# Minibinder mutations against a Bacillaceae immunity protein

The target is a contact-dependent growth inhibition system immunity protein from Bacillaceae, or possibly one domain of it.

Target sequence: MKSKSFDDLENFLTAHFHQDIVSPDEELKEFVNSVSEKRILLIANEIIYFLAENISNEEKDYFIEECCELYFPSLGVTPIQWLENVAQKLENAIQREN

Starting binder sequence: MELVEEFSFEAEDAVVYAYVYRDGDYYSYRILLRVGDDYEERTFYFSSDASDFFYTYRIAYYAALHFLRKAVRRLREQ

A model of the two together, with the target as the first chain:
Amino acid sequence: MKSKSFDDLENFLTAHFHQDIVSPDEELKEFVNSVSEKRILLIANEIIYFLAENISNEEKDYFIEECCELYFPSLGVTPIQWLENVAQKLENAIQREN
Amino acid sequence: MELVEEFSFEAEDAVVYAYVYRDGDYYSYRILLRVGDDYEERTFYFSSDASDFFYTYRIAYYAALHFLRKAVRRLREQ
Repeated sequence: MKSKSFDDLENFLTAHFHQDIVSPDEELKEFVNSVSEKRILLIANEIIYFLAENISNEEKDYFIEECCELYFPSLGVTPIQWLENVAQKLENAIQREN
Repeated sequence: MELVEEFSFEAEDAVVYAYVYRDGDYYSYRILLRVGDDYEERTFYFSSDASDFFYTYRIAYYAALHFLRKAVRRLREQ
């Protein structure tokens, strides 16, 4: 771990995407309805910065899988694709408030 | 800032402590991970305008378990 810390992203993924949730979509819905727009934006931005990091896709996939307790093959997407979808859903939630 | 709950989990040579706080319109939690002599600390904020104690406690609970599991994996990979 050299250049940047993604502590807020790590904790977001760890706290919300574990094996005891009903579904990732329901967890995201609860998050968006439970925290401030400032928090939603912080997480969305950290996802964008993480995905833009100059590291391999394998390393990005590994980080996401290490933070989550999700089985991505059953979701039909790679970890990166899933996280991109999460960022889009967070952005949509912010725009809906406007 | 007011401490409203604390708890810990332990496995192998690692211990994680979690502390839940209320500060006006916000809840937050702090994770203190100890592995041998090494310490790692994180603090996270959740707004109370839509959140409550139980939501924040649940988030802190699972974050703490995940940090502990990750620490144990690192120990095994030494």

Every structure and outcome here is a computed prediction, not a measurement.

## The loop and the helix face

What does S48→I do in the loop before the binder's helix?

Result: The mutation is predicted to be beneficial. Binder S48 has no steady partner, whereas I48 rests against target R39, plausibly using the arginine's nonpolar stem. Nearby contacts shift too: binder Y29 and F46 engage target N11 in place of binder F44, F46 leaves target V35, and the binder's S47 backbone hydrogen-bonds to target R39. This mutant becomes the template, the best design so far and the basis for further mutations.

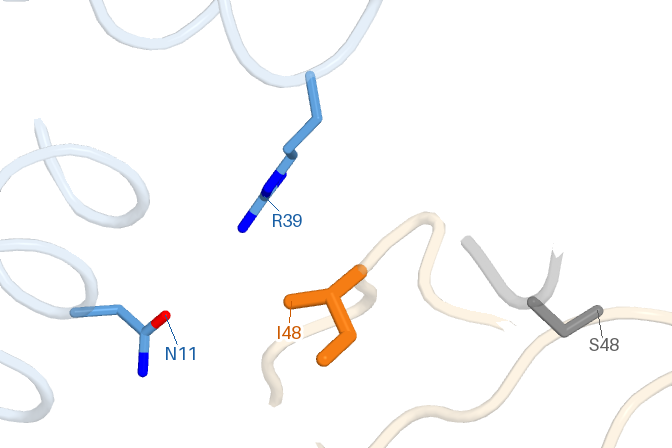
S48→I near target N11 and R39, with the old binder overlaid on the new pose, the old side chain gray, the new one orange and target residues blue. Dashes in these pictures mark polar contacts in a single prediction; the text counts only contacts that most of the models share.

How does Y62→Q fare on the helix?

Result: It is predicted to be neutral, so the template keeps Y62. The tyrosine lies against target H18 and D20. Glutamine gives up D20 but touches target A15 and adds a hydrogen bond to H18, which seems to be an even trade.

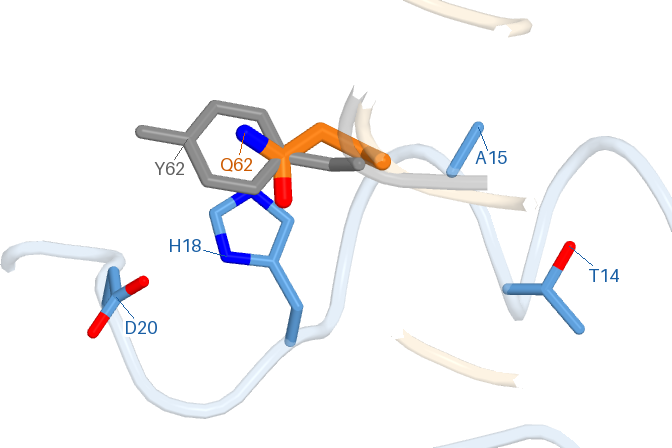
Y62→Q beside target T14, A15, H18 and D20.

What follows from combining Y29→T in strand 3 with A63→L, R69→Y and R73→Y on the helix?

Result: The set is predicted to be strongly deleterious and is discarded. No reliable complex emerges, so only the old contacts offer clues. Binder Y29 hydrogen-bonds to target N11 and binder R69 pairs with target E69, while A63 and R73 only graze the target. Lost polar bonds or crowding by leucine could be responsible.

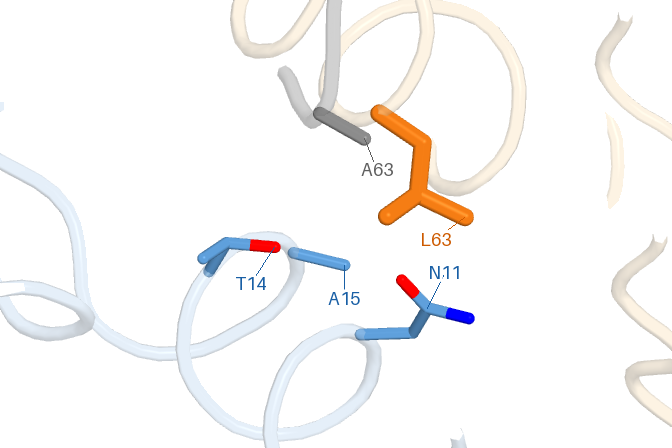
A63→L facing target N11, T14 and A15.

What does adding a hydroxyl on the helix, F67→Y, do?

Result: This is predicted to be beneficial, and Y67 enters the template. The ring still lies against target T14, and the side chain now hydrogen-bonds to target E10. The likely advantage is a donor for the carboxylate, gained without giving up the packing.

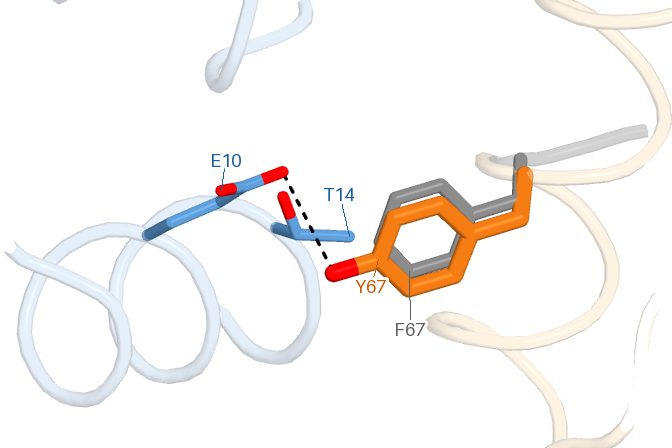
F67→Y with target E10 and T14.

What happens with Y39→G in strand 4, A50→S in the loop, and I59→L and K70→R on the helix?

Result: Together they are predicted to be beneficial, and all four are carried forward. Binder S50 turns a faint contact into a hydrogen bond with the backbone of target S34. Where K70 only brushed target E66, R70 forms a salt bridge with target E10, and binder R74 now pairs with E66. L59 covers target A15 and H16 as isoleucine did, and binder position 39 has no steady contact either way. The new polar bonds may explain the gain, but no mutation is isolated.

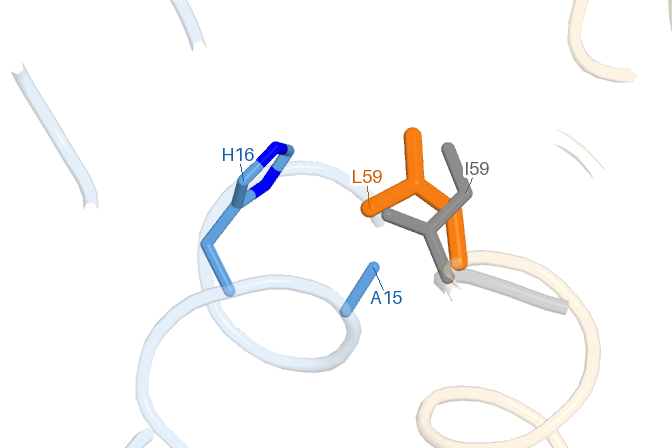
I59→L against target A15 and H16.

## Strand 4, the loop and the neighbouring helix

How does the binder respond to F46→N in strand 4?

Result: The change is predicted to be strongly deleterious. F46 sits against target N11, and with asparagine the binder has no dependable placement. Although N11 is polar, a small amide apparently cannot replace the ring's broad packing surface.

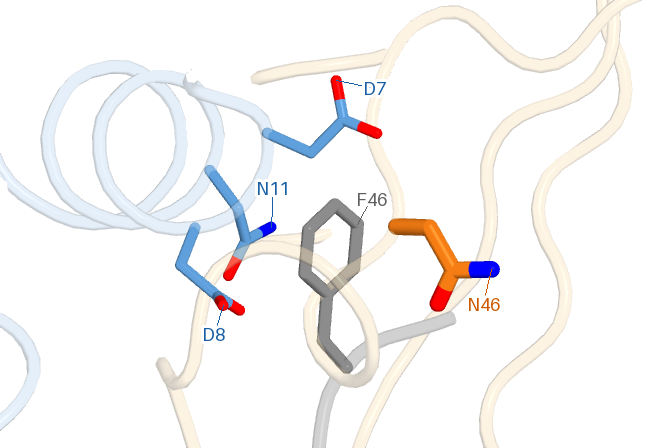
F46→N overlaid on the template's pose, near target D7, D8 and N11.

What about Y26→L in strand 3, with D49→G and S50→A in the loop?

Result: This combination is predicted to be beneficial and becomes the template. The contacts do not explain why. Binder D49 hydrogen-bonded to target S36 and touched target R39, and S50 bonded to target S34, yet G49 and A50 only skim the surface. Position 26 has no steady contact before or after. Glycine may let the loop relax, but that is conjecture.

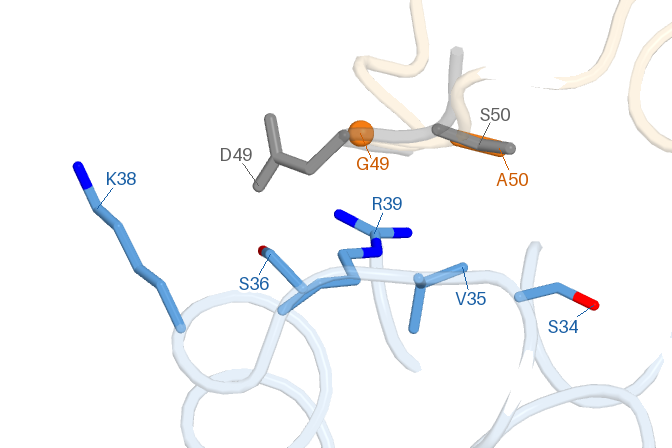
D49→G and S50→A alongside target S34, V35, S36, K38 and R39.

What is the effect of F46→Y, I48→P, G49→D and Y67→F, spanning strand, loop and helix?

Result: The mutant's changes are predicted to be strongly deleterious, leaving no trustworthy complex. F67 lacks the hydroxyl that bonds to target E10, Y46 adds one to the ring beside target N11, and P48 and D49 restrict a loop that lightly touches the target. Since D49 and F67 both occur in earlier templates, Y46 and P48 are the likelier suspects.

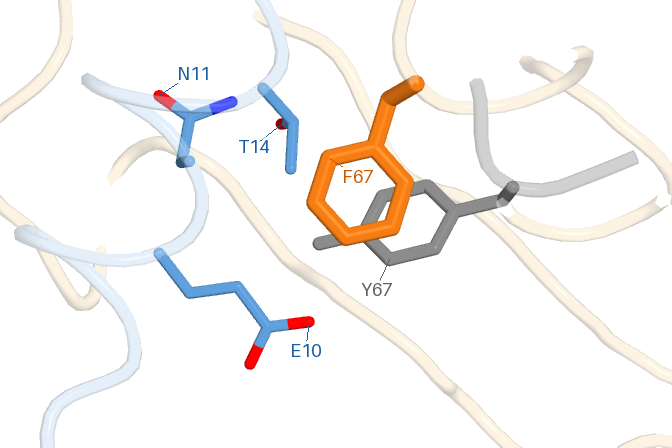
Y67→F superposed on the template's pose, with target E10, N11 and T14.

How do F46→Y, I48→Y and L59→S behave together?

Result: They are predicted to be strongly deleterious, and the binder's position becomes uncertain. Serine offers much less surface than leucine to target A15 and H16, while the two tyrosines may crowd the area around target N11. These effects cannot be separated here.

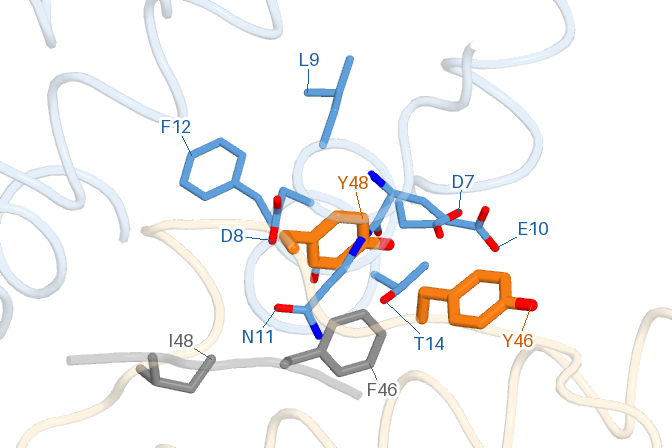
I48→Y and F46→Y placed on the template's pose, near target D7 through F12 and T14.

What does L59→G do by itself on the helix?

Result: This single mutation is predicted to be strongly deleterious, with no convincing bound arrangement. Glycine removes the side chain that covers target A15 and H16, and it also tends to destabilize helices. Both isoleucine and leucine are accepted here, suggesting a need for aliphatic bulk.

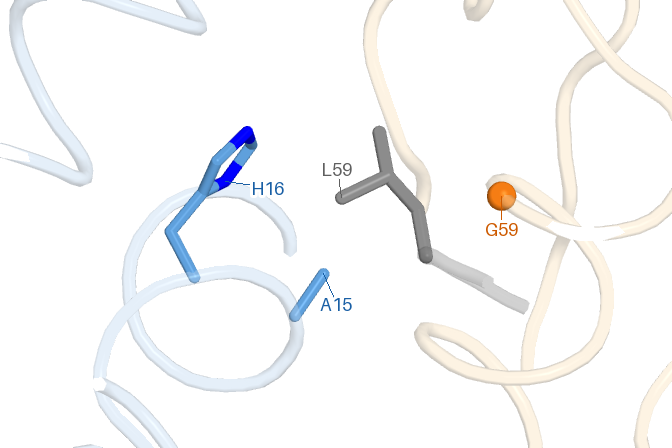
L59→G overlaid on the template's pose, opposite target A15 and H16.

What happens when strand 4 carries S47→D?

Result: Aspartate is predicted to be strongly deleterious, and no reliable complex is found. S47 bonds to target R39 through its backbone, which aspartate could in principle also do. The trouble may instead be a negative charge close to target D7 and D8.

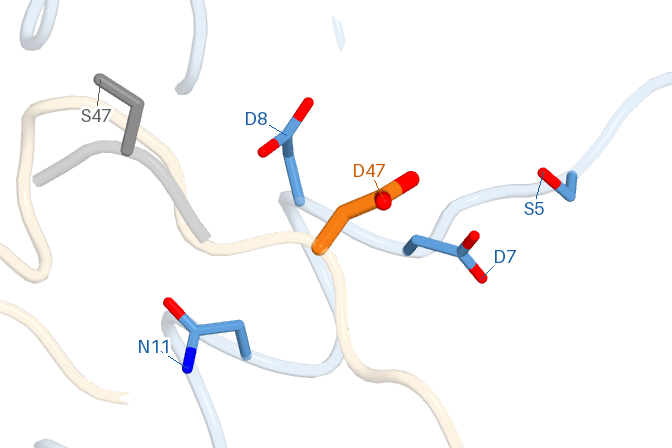
S47→D set on the template's pose, near target S5, D7, D8 and N11.

How does F46→Y fare alongside the helix mutations T56→S, Y67→F and R70→K?

Result: Though each is conservative, the set is predicted to be strongly deleterious and yields no clear binding mode. Binder Y67 and R70 both bond to target E10, so two links to one carboxylate change at once. T56 has no steady target contact. Every mutant containing Y46 does poorly, but that mutation is never tested alone.

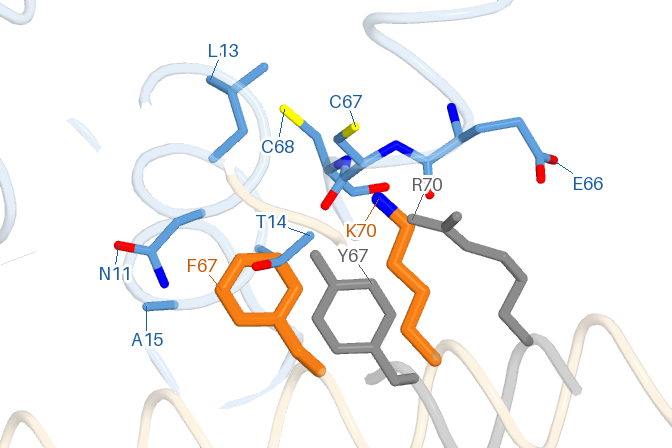
Y67→F and R70→K on the template's pose, with target residues including T14, E66 and C67.

What comes of F44→Y in strand 4 plus R58→W, A63→R and R74→N on the helix?

Result: These mutations are predicted to be strongly deleterious, and the complex is no longer well defined. They remove the arginines that pair with target E30 and E66, and put a long side chain where binder A63 fits against target A15. Either could matter. F44 has only a marginal contact with target E10.

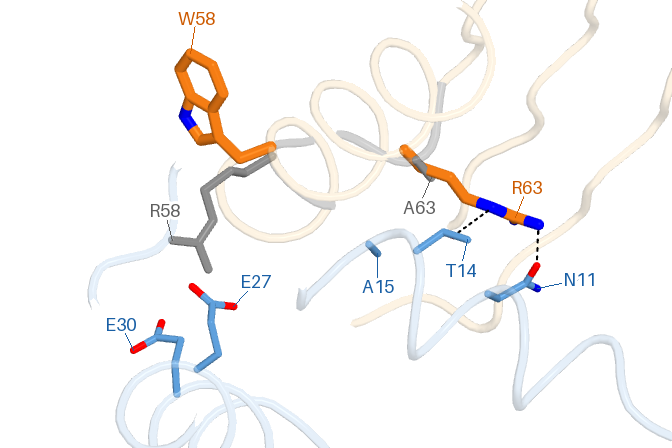
A63→R and R58→W with target N11, T14, A15, E27 and E30.

What does S47→P do to strand 4?

Result: Proline is predicted to be strongly deleterious, leaving the binder without a dependable position. It lacks an amide hydrogen and constrains the main chain, so it may distort the strand that presents the S47 backbone to target R39. Even a backbone contact can depend on residue choice.

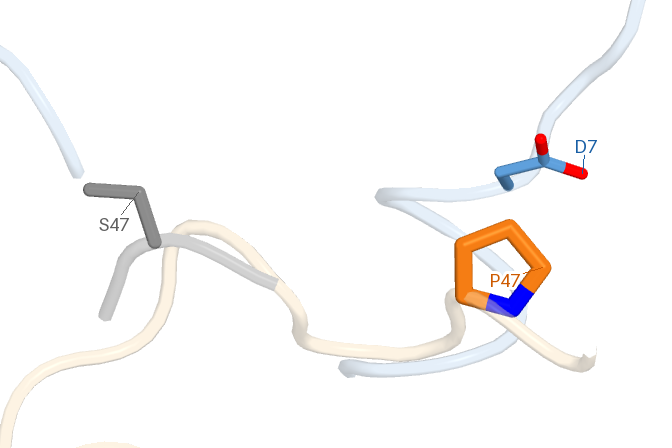
S47→P superposed on the template's pose, near target D7.

## The helix face and its surroundings

How does Y62→T compare with the template?

Result: It is predicted to be strongly deleterious, with no credible complex. Y62 reaches target H18 and D20, and glutamine, neutral in an earlier template, also reaches H18. Threonine is probably too short, and its branching next to the backbone suits a helix poorly.

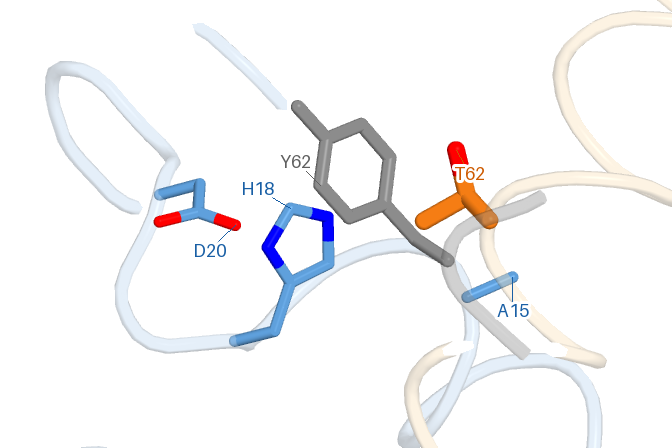
Y62→T beside target A15, H18 and D20.

What about E6→S and A11→Y in the binder's strand 1, with D52→S in its loop?

Result: The trio is predicted to be strongly deleterious, and the binder cannot be placed reliably. None of the original residues steadily touches the target, so contacts give no explanation. A disturbance of the binder's own fold is one possibility.

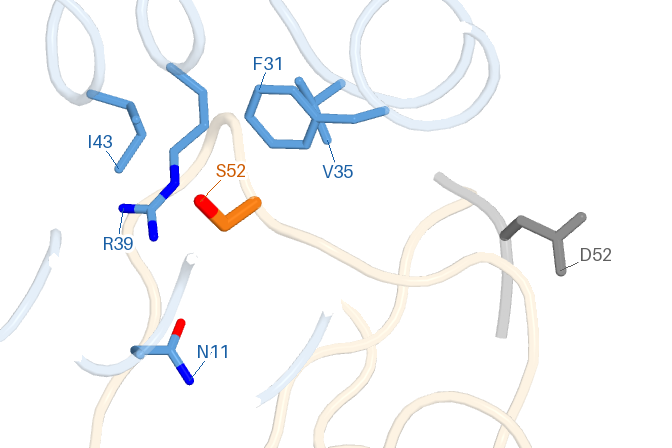
D52→S overlaid on the template's pose, with target N11, F31, V35, R39 and I43.

What happens when S47→E in strand 4 joins A63→L and R73→H on the helix?

Result: The combination is predicted to be strongly deleterious and gives no settled complex. Glutamate brings the same charge as aspartate to position 47, leucine may be too large against target A15, and histidine is unlikely to preserve the salt bridge from R73 to target E66. The share of each is unknown.

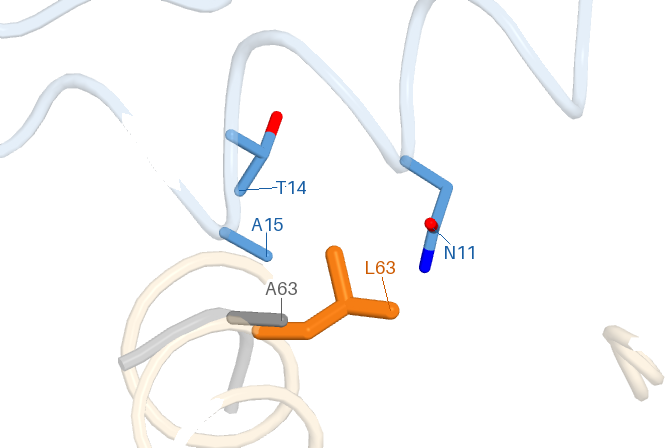
A63→L near target N11, T14 and A15.

How do F44→H, I48→W and L59→K fare across strand, loop and helix?

Result: As a group they are predicted to be strongly deleterious, with the bound arrangement unresolved. F44 and I48 touch the target only lightly in this template, whereas L59 sits against target A15 and H16. A charge in that packed site is a plausible cause, though the other mutations may contribute.

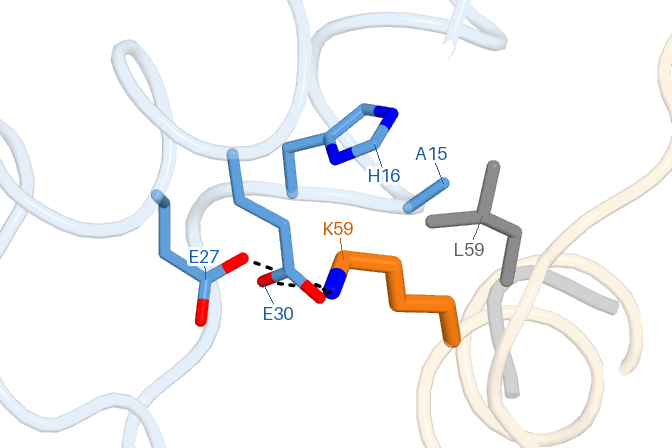
L59→K with target A15, H16, E27 and E30.

What does an extra methyl group in the loop, S51→T, do?

Result: The mutation is predicted to be deleterious, so S51 stays. Serine just brushes target S34, and threonine keeps no steady contact. So small a loss hardly explains the outcome, and branching may also alter the loop's shape.

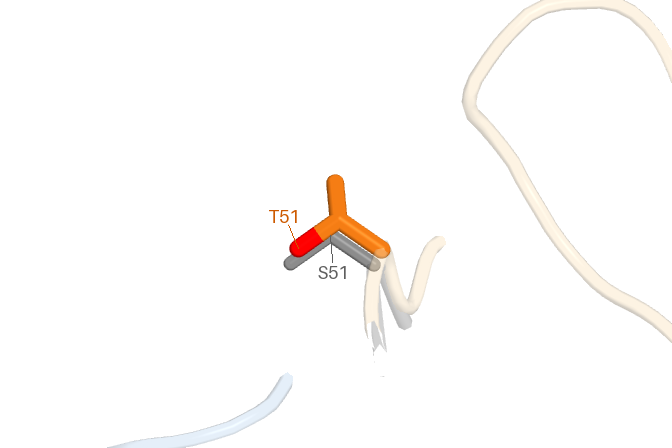
S51→T, with no target residue close enough to be drawn.

## The whole interface

The best design is the template formed by adding Y26→L, D49→G and S50→A. Relative to the start it carries Y26→L, Y39→G, S48→I, D49→G, I59→L, F67→Y and K70→R, with position 50 back at alanine. It is predicted to be far better than the starting binder, and its interface is modelled with confidence.

Final binder sequence: MELVEEFSFEAEDAVVYAYVYRDGDLYSYRILLRVGDDGEERTFYFSIGASDFFYTYRLAYYAALHYLRRAVRRLREQ

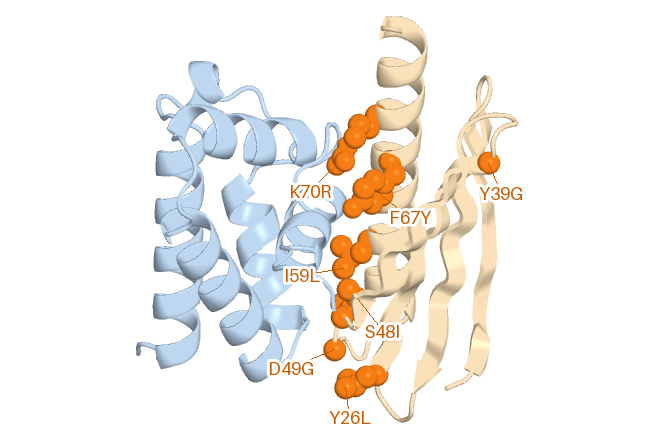
The final complex, with the target pale blue, the binder pale orange and side chains that differ from the start as orange spheres.

The predictions favor a helix with a closely packed middle. Binder position 59 suits an aliphatic side chain against target A15 and H16, and position 62 suits one long enough to reach target H18, such as tyrosine or glutamine. Alanine fits at 63, although larger residues are tried only in combinations. Binder Y55 and H66, never mutated, add packing and hydrogen bonds around target H16 and S34, and target T14 and E66, respectively.

Around that middle, the modelled interface meets the target's glutamates with positive charges and hydrogen-bond donors. Binder R58 pairs with target E30, R69 with target E69, and R73 and R74 with target E66, while Y67 and R70 share target E10.

On the sheet side, the favored binder has Y29 and F46 at target N11, serine at 47 with its backbone bonded to target R39, and a loop containing I48 and S51. The predictions argue against asparagine at 46, an acid or proline at 47, glycine at 59, and threonine at 51 or 62. With less certainty, they also discourage adding bulk at 63 or removing the helix's arginines.